# Reading a nanobody interface on a phosphohistidine phosphatase

Target, a phosphohistidine phosphatase from Sulfuricurvum: MHMKTLYLIRHAKSDRNDPSLSDYDRPLNKRGMNDAPLMGSILLKSGIHPDLILSSPALRAKTTAIAIAQALSYPTDSIRYDHALYASDVETILTLIRDVPVSVDTLFVFGHNPEFTECANLIMGGNIDNIPTCGVVAMRLKNDSWESIGENSAELRGFDFPKKHG

Starting nanobody (VHH): QVQLQESGGGLVQPGGSLRLSCAASGSIDNILYLGWYRQDPGKGRELVALIDIFGFTDYAGSVKGRFTISRDNAKNTVYLEMSSLKPEDTAVYYCNAIASVNDDGNEYFWGQGTQVTVSS

A model of the two together, with the target as the first chain:
Amino acid sequence: MHMKTLYLIRHAKSDRNDPSLSDYDRPLNKRGMNDAPLMGSILLKSGIHPDLILSSPALRAKTTAIAIAQALSYPTDSIRYDHALYASDVETILTLIRDVPVSVDTLFVFGHNPEFTECANLIMGGNIDNIPTCGVVAMRLKNDSWESIGENSAELRGFDFPKKHG
Amino acid sequence: QVQLQESGGGLVQPGGSLRLSCAASGSIDNILYLGWYRQDPGKGRELVALIDIFGFTDYAGSVKGRFTISRDNAKNTVYLEMSSLKPEDTAVYYCNAIASVNDDGNEYFWGQGTQVTVSS
Repeated sequence: MHMKTLYLIRHAKSDRNDPSLSDYDRPLNKRGMNDAPLMGSILLKSGIHPDLILSSPALRAKTTAIAIAQALSYPTDSIRYDHALYASDVETILTLIRDVPVSVDTLFVFGHNPEFTECANLIMGGNIDNIPTCGVVAMRLKNDSWESIGENSAELRGFDFPKKHG
Repeated sequence: QVQLQESGGGLVQPGGSLRLSCAASGSIDNILYLGWYRQDPGKGRELVALIDIFGFTDYAGSVKGRFTISRDNAKNTVYLEMSSLKPEDTAVYYCNAIASVNDDGNEYFWGQGTQVTVSS
């Protein structure tokens, strides 16, 4: 039996003060640089290890994914970046997840709001108001199949974020 | 305040190489990212390469495999090794530092720019 667990992770806190930078290049701020390793250490302490990390290639998501991967000893050059996760929507995210190999049991996906909050709520039939920056929504697929992901296809297993830890 | 001093620009033939240097001084303990951007006249600045506080490097697709960013922490200096230069690499190259001013706010520092011209 291969349980399938999905972790939707919103990028850590960022800021934009320079009009010469595009949104794609918007960086993490100091809080985000602190929060990403913190959440990585919490995931490590809980014994959570991804088989695959997918991430938006936007700088803020990429920086978050790398910090968490490093905390979990996941090879950073194994992170898969997909531009479809940048300025995305729920159906695009579901399509990406459906294509994940059957050998993957634990999947991390790094991306953006509002689509990550909307996606989490659709998948688990929930009403989370907002996934905070660097927030982690862990969901177990009811049928243990990535191809089956869709409305009400998973159960919430955890919802964690930096403010819970201090 | 962070001060950035670039050097190493110039004129080079296609296929040639240059090394850009950027020395950072001042309030450098709060730097989160160091990098290089370039700009054509009348256009916005394009990210070329960056290095973050975790040591991760990232590159624009157009320069991957040809450019290498590195950092000397003892000298607070970031380098851009440019090889296999093409005419489309012609631009003003700016050193950039992104530093925190508090937990939520970033401040952006730019060098004055150094011209790179790739022409026969």

The site combines a loop region of the target, including D15, L21 and P27 to N29, with helices carrying K30, R31, M33, P37, L59, K62, T63 and I66. The nanobody meets it with all three CDR loops and some framework residues. Numbering is sequential along each chain, not by an antibody scheme.

Every structure and every effect on binding described here is computed, not measured. Each variant mutates the incumbent, the best nanobody so far, and is compared with it.

## 1. F56H and D104E

In CDR2, F56 lies against target K62 and I66. In CDR3, D104 forms a salt bridge with target R31 and a backbone hydrogen bond to N29.

Once F56H and D104E are made, the predicted interaction is strengthened, and this variant becomes the incumbent. H56 touches target I66 and hydrogen-bonds to Q70, which phenylalanine's ring cannot do. E104 keeps the N29 bond but trades the salt bridge for contact with K13. Either mutation could be responsible.

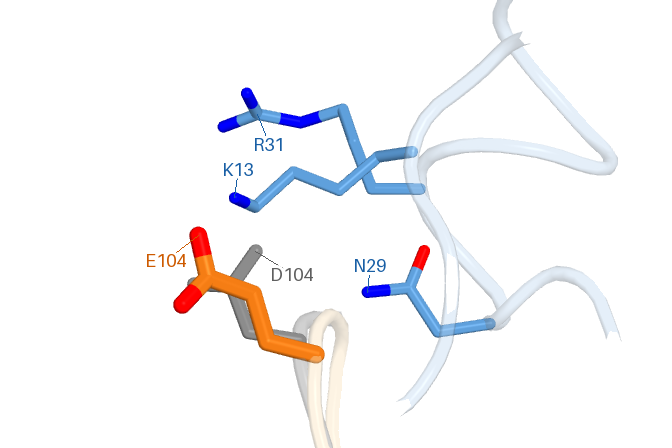
D104E beside target K13, N29 and R31, with the old side chain gray, the new one orange and target residues blue. Throughout, dashed lines are the polar contacts of just the one model drawn; the description keeps to bonds found in a majority of the models.

## 2. H56F, D58N and E104D

Two reversions accompany D58N, which removes the charge from a CDR2 residue paired with target K62. H56 contacts target I66 and Q70, and E104 contacts K13 and N29.

The predicted effect is unfavorable, and the incumbent stays. N58 touches target L59 and hydrogen-bonds to K62, while D104 regains the R31 salt bridge. The Q70 hydrogen bond disappears, as does one between binder D103 and the target K30 backbone. Those losses may outweigh the gains.

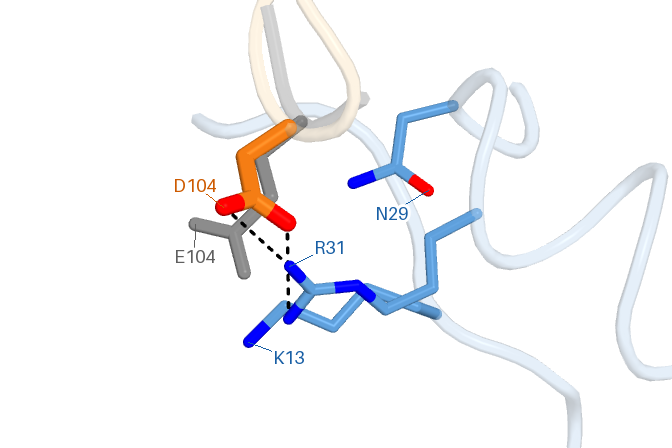
E104D near target K13, N29 and R31.

## 3. G105P, N106R and Y108F

In CDR3, G105 grazes target D15, and N106 hydrogen-bonds to D15 and the L28 backbone. Y108 bonds to D15 and rests on D18 and L21.

This mutant looks like a large step backward in predicted binding. No reliable pose emerges, so its contacts are unknown. Proline restricts the loop, arginine may overfill asparagine's space and phenylalanine lacks the hydroxyl; any could be at fault.

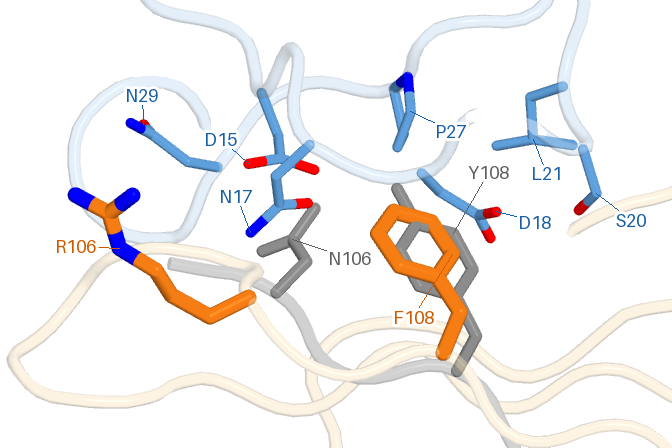
N106R and Y108F with target residues including D15, D18, L21 and N29.

## 4. S100Y and E104I

In CDR3, S100 sits against target K30, while E104 touches K13 and bonds through its backbone to N29.

With these mutations, the predicted interaction is severely undermined, and the nanobody cannot be placed with confidence. Tyrosine may be too large for position 100, or branched, greasy isoleucine may suit the polar surroundings of 104 poorly.

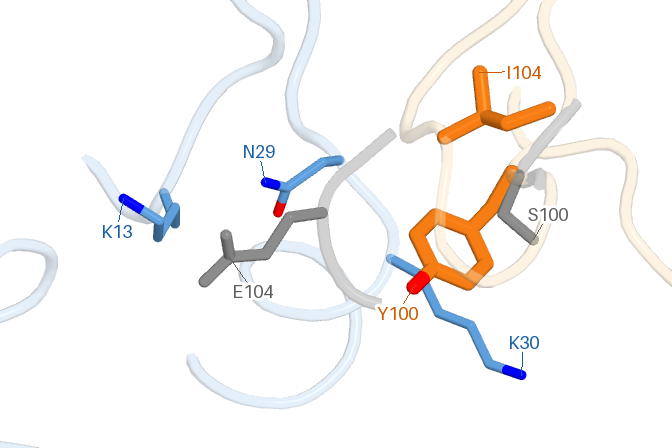
S100Y and E104I laid onto the earlier design's pose, near target K13, N29 and K30.

## 5. Y33V and D58S

Y33, in CDR1, nestles among target P27, M33, L59 and T63, hydrogen-bonding to T63 and the L28 backbone. D58 pairs with target K62.

The computed effect is strongly unfavorable, with no dependable pose. Valine can supply neither tyrosine's reach nor its hydroxyl, a plausible cause, although serine also gives up the salt bridge.

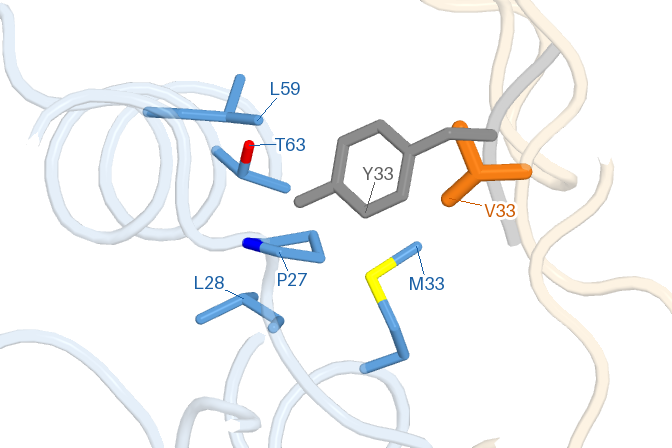
Y33V among target P27, L28, M33, L59 and T63.

## 6. Y33F, L50Y and I53L

Y33 occupies that same pocket. In CDR2, L50 touches target L59 and I53 touches M33.

In the model, this mutant looks like a major setback, and its placement is uncertain. It removes a bonding hydroxyl, adds bulk at 50 and changes the branching at 53, so the cause cannot be isolated.

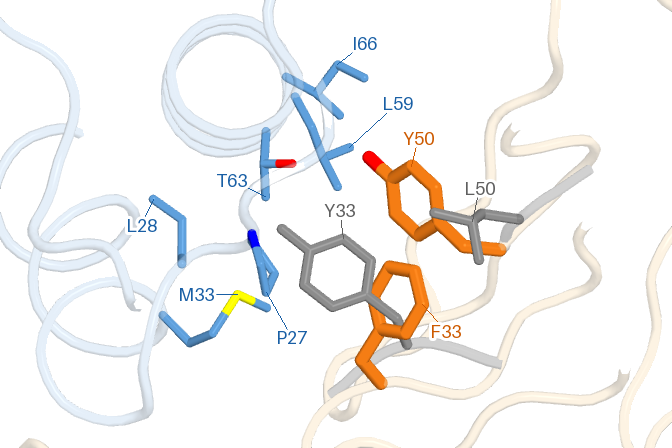
Y33F and L50Y near target P27, L28, M33, L59, T63 and I66.

## 7. D58H

This mutation alone replaces the aspartate that forms a salt bridge with target K62.

Once D58H is made, the modelled interaction is strengthened, giving a new incumbent that keeps H56 and E104. H58 lies against target L59 and K62. Framework L47 gains contact with target D25, while binder L50 and Y108 ease away from L59 and D18 respectively. Covering leucine and lysine's hydrocarbon stem with a ring seems worth more than the charge pair.

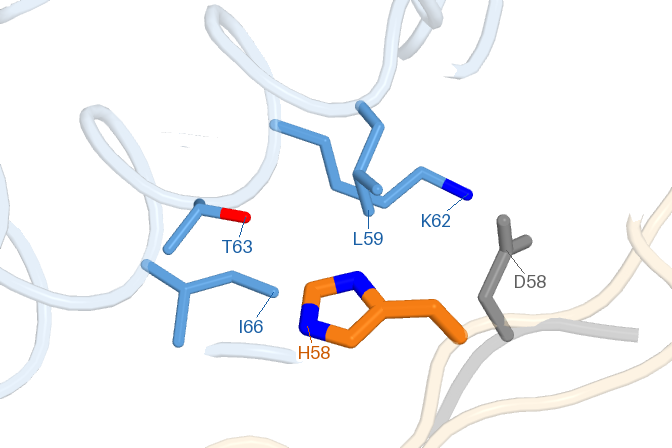
D58H beside target L59, K62, T63 and I66.

## 8. Y33F

Here the only change removes the hydroxyl through which Y33 bonds to target T63 and the L28 backbone.

The prediction is unfavorable. F33 still touches target P27, M33 and T63, but loses the hydrogen bonds and L59. Several CDR2 contacts also slip, despite gains elsewhere. The hydroxyl probably both satisfies polar groups in the pocket and holds the ring in position.

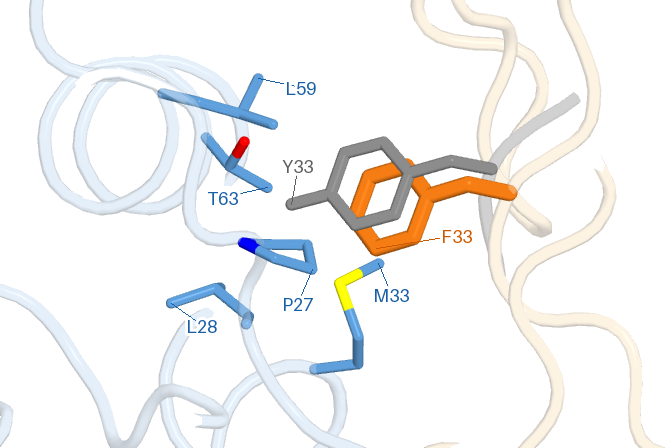
Y33F among target P27, L28, M33, L59 and T63.

## 9. H58E

An acid replaces the histidine resting on target L59 and K62.

H58E looks like a long step backward for predicted affinity. E58 forms a salt bridge with K62 but leaves L59; binder L47 loses target D25, and H56 loses Q70 and T76. As with aspartate, charge pairing appears a poor substitute for a ring here, perhaps because water competes for exposed charges.

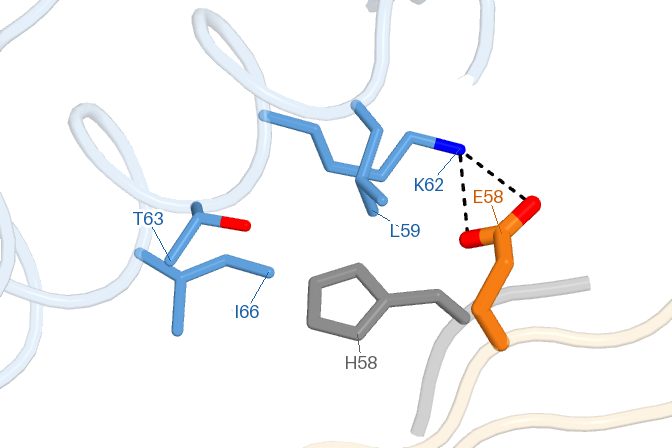
H58E beside target L59, K62, T63 and I66.

## 10. D103G

D103, in CDR3, makes backbone-to-backbone hydrogen bonds with target K30 and R31.

With D103G, the predicted interaction is undermined. G103 has no lasting contact with the target. Glycine has the same backbone bonding groups, but its flexibility probably lets the loop drift. A side chain can matter even when the backbone makes the bonds.

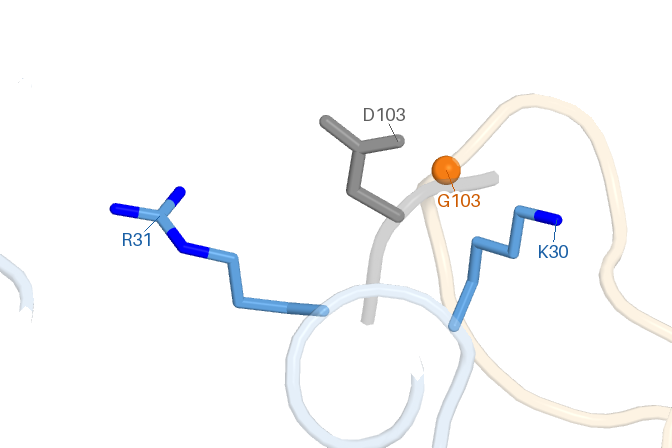
D103G near target K30 and R31.

## 11. L32Y and N106Q

L32, in CDR1, lies against target N29 and M33. N106 touches D15 and N29 and bonds to the L28 backbone.

The modelled effect is very unfavorable, and no trustworthy pose is found. Both replacements are larger. Glutamine keeps the amide but may carry it past its partner, while tyrosine may crowd the target's surface.

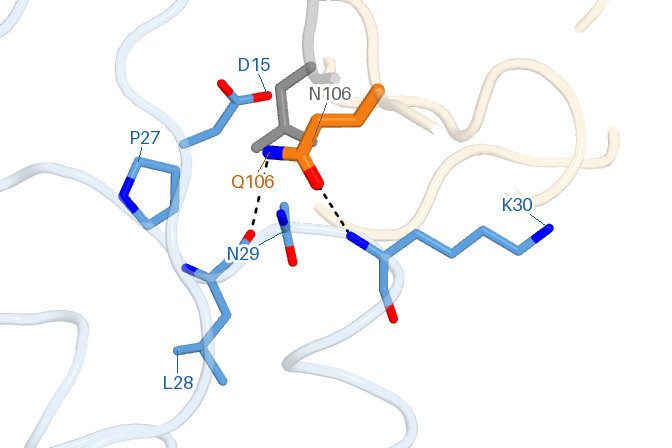
N106Q among target D15, P27, L28, N29 and K30.

## 12. I53L, S100T and D103N

These are conservative substitutions. I53 touches target M33, S100 touches K30, and D103 bonds to the K30 and R31 backbone.

Predicted binding takes a large step backward. L53 and T100 keep their partners, but N103 bonds only to R31. Binder L47 loses target D25, and H56 loses T76. Such modest contact changes do not readily explain so large a drop.

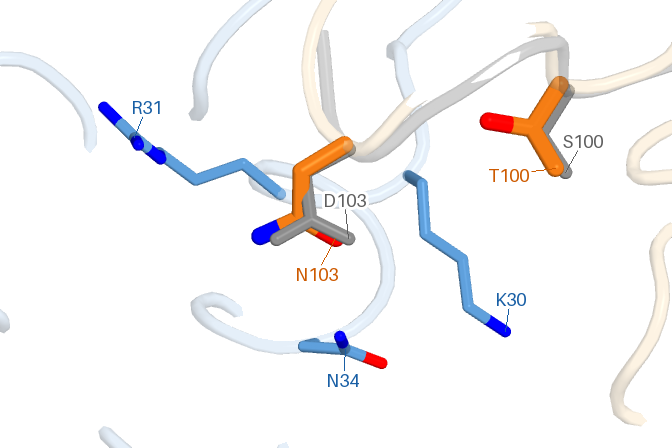
D103N and S100T near target K30, R31 and N34.

## 13. L50E

L50 now only brushes target L59.

Once L50E is made, the computed interaction is badly undermined. E50 likewise just grazes L59, while binder Y108 shifts from target P27 toward D15 and D18. The contacts explain little, though a charge beside a hydrophobic patch may be costly to strip of water.

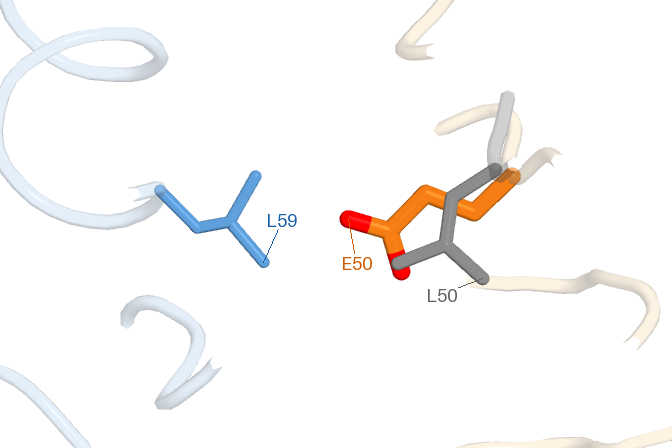
L50E next to target L59.

## 14. Y33S and F54V

Both mutations shrink aromatic residues. Y33 fills the pocket by target P27 and T63, and F54, in CDR2, covers M33, P37, T63 and A67.

The predicted effect is strongly unfavorable. The nanobody adopts a different pose, with S33 making no steady contact and V54 skimming target P19 and S20. The two rings together probably help fix the original orientation.

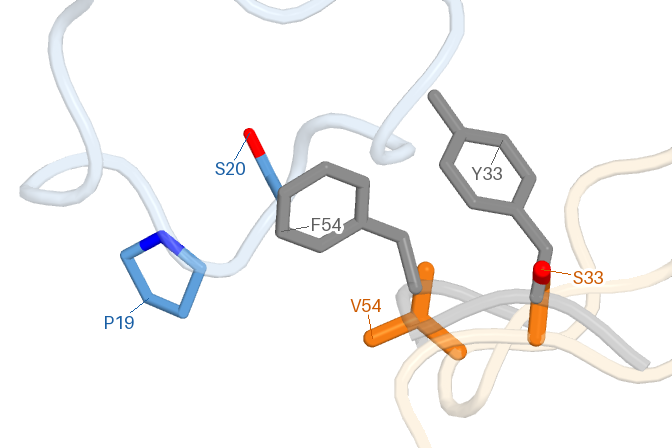
Y33S and F54V near target P19 and S20, with the old binder laid onto the new pose.

## 15. L50M, F54A and Y59K

L50 brushes target L59, F54 covers the patch around M33 and P37, and the binder's own Y59 has no steady partner.

This mutant looks like a severe setback in the prediction. M50 and A54 make no lasting contact, and binder K59 only grazes target K62. H58 loses K62, and D103 loses its K30 bond. Removing the ring is a likely contributor, but like charges at binder K59 and target K62 could also hurt.

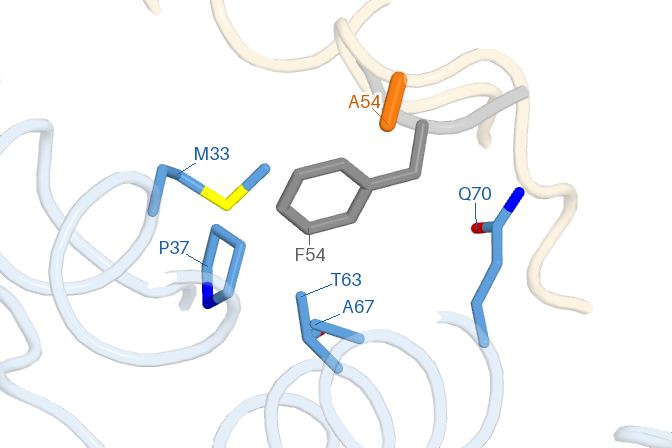
F54A facing target M33, P37, T63, A67 and Q70.

## 16. H58F

A nonpolar ring replaces the histidine against target L59 and K62.

With H58F, the predicted interaction is roughly preserved, and the incumbent keeps H58. F58 additionally reaches target T63 and I66, but binder I53, F54 and H56 lose M33, A67 and T76 respectively. Gains and losses may cancel, and the tie suggests that the ring matters more than histidine's polarity.

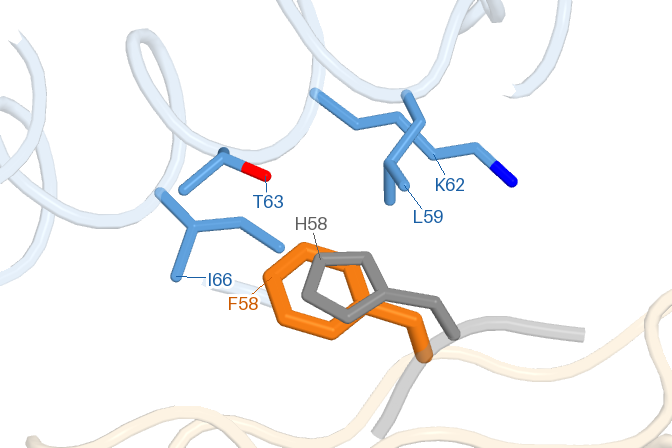
H58F beside target L59, K62, T63 and I66.

## 17. F54W, S100A and D103L

F54 covers target M33, P37, T63 and A67. S100 touches K30, and D103 bonds to the K30 and R31 backbone.

The computed effect is favorable, and this variant becomes the incumbent. W54 spreads a larger ring over the same residues, while A100 only grazes K30. L103 keeps the backbone bonds and also leans on K30 and R31, probably along their hydrocarbon stems. Binder L32 gains contact with K30. Better packing is a plausible reason, but no single mutation can take the credit.

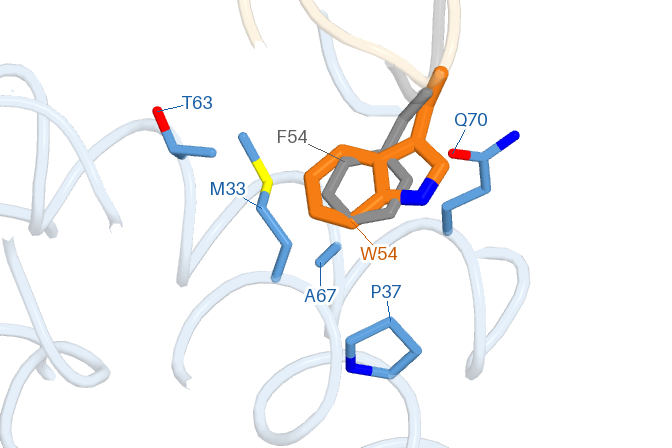
F54W against target M33, P37, T63, A67 and Q70.

## The resulting design

The best design overall carries F54W, F56H, D58H, S100A, D103L and D104E. It is predicted to bind far better than the start, with a confidently modelled interface.

Final nanobody: QVQLQESGGGLVQPGGSLRLSCAASGSIDNILYLGWYRQDPGKGRELVALIDIWGHTHYAGSVKGRFTISRDNAKNTVYLEMSSLKPEDTAVYYCNAIAAVNLEGNEYFWGQGTQVTVSS

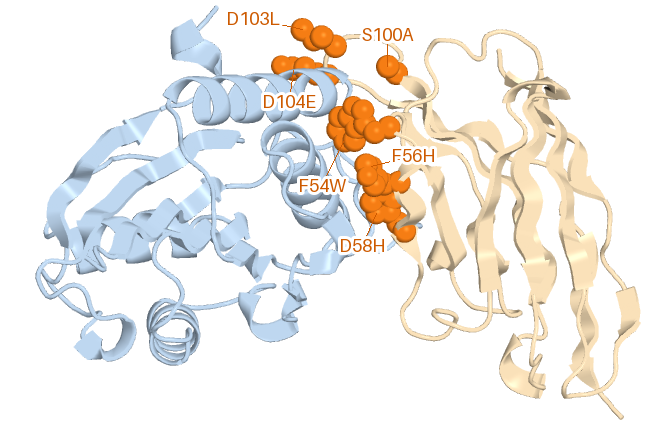
The final complex, with the target pale blue, the binder pale orange and side chains that differ from the start as orange spheres.

## What this target wants

The predictions favor aromatic residues against the target's helices. Binder position 33 wants tyrosine, with its ring among target P27, M33 and L59 and its hydroxyl bonded to L28 and T63. Position 58 prefers histidine or phenylalanine over an acid, despite the neighboring lysine. A large ring at 54 appears to suit target M33, P37 and A67, though this position is never changed alone. Histidine at 56 is carried forward, but finishes against target I66 and T76 without its Q70 hydrogen bond.

In CDR3, the models favor backbone bonds from position 103 to target K30 and R31, and leucine there adds packing. The best design has a small residue at 100 and glutamate at 104, which bonds to target N29 and ends up paired with R31. It also retains L32, I53, N106 and Y108, and framework Y37 and L47 against target L21 and D25.

The clearest things to avoid, each predicted from a single mutation, are losing the Y33 hydroxyl, placing glutamate at 50 or 58, and putting glycine at 103. Shrinking 33 or 54 and enlarging 32, 100 or 106 also look risky, but that evidence comes only from combined mutations.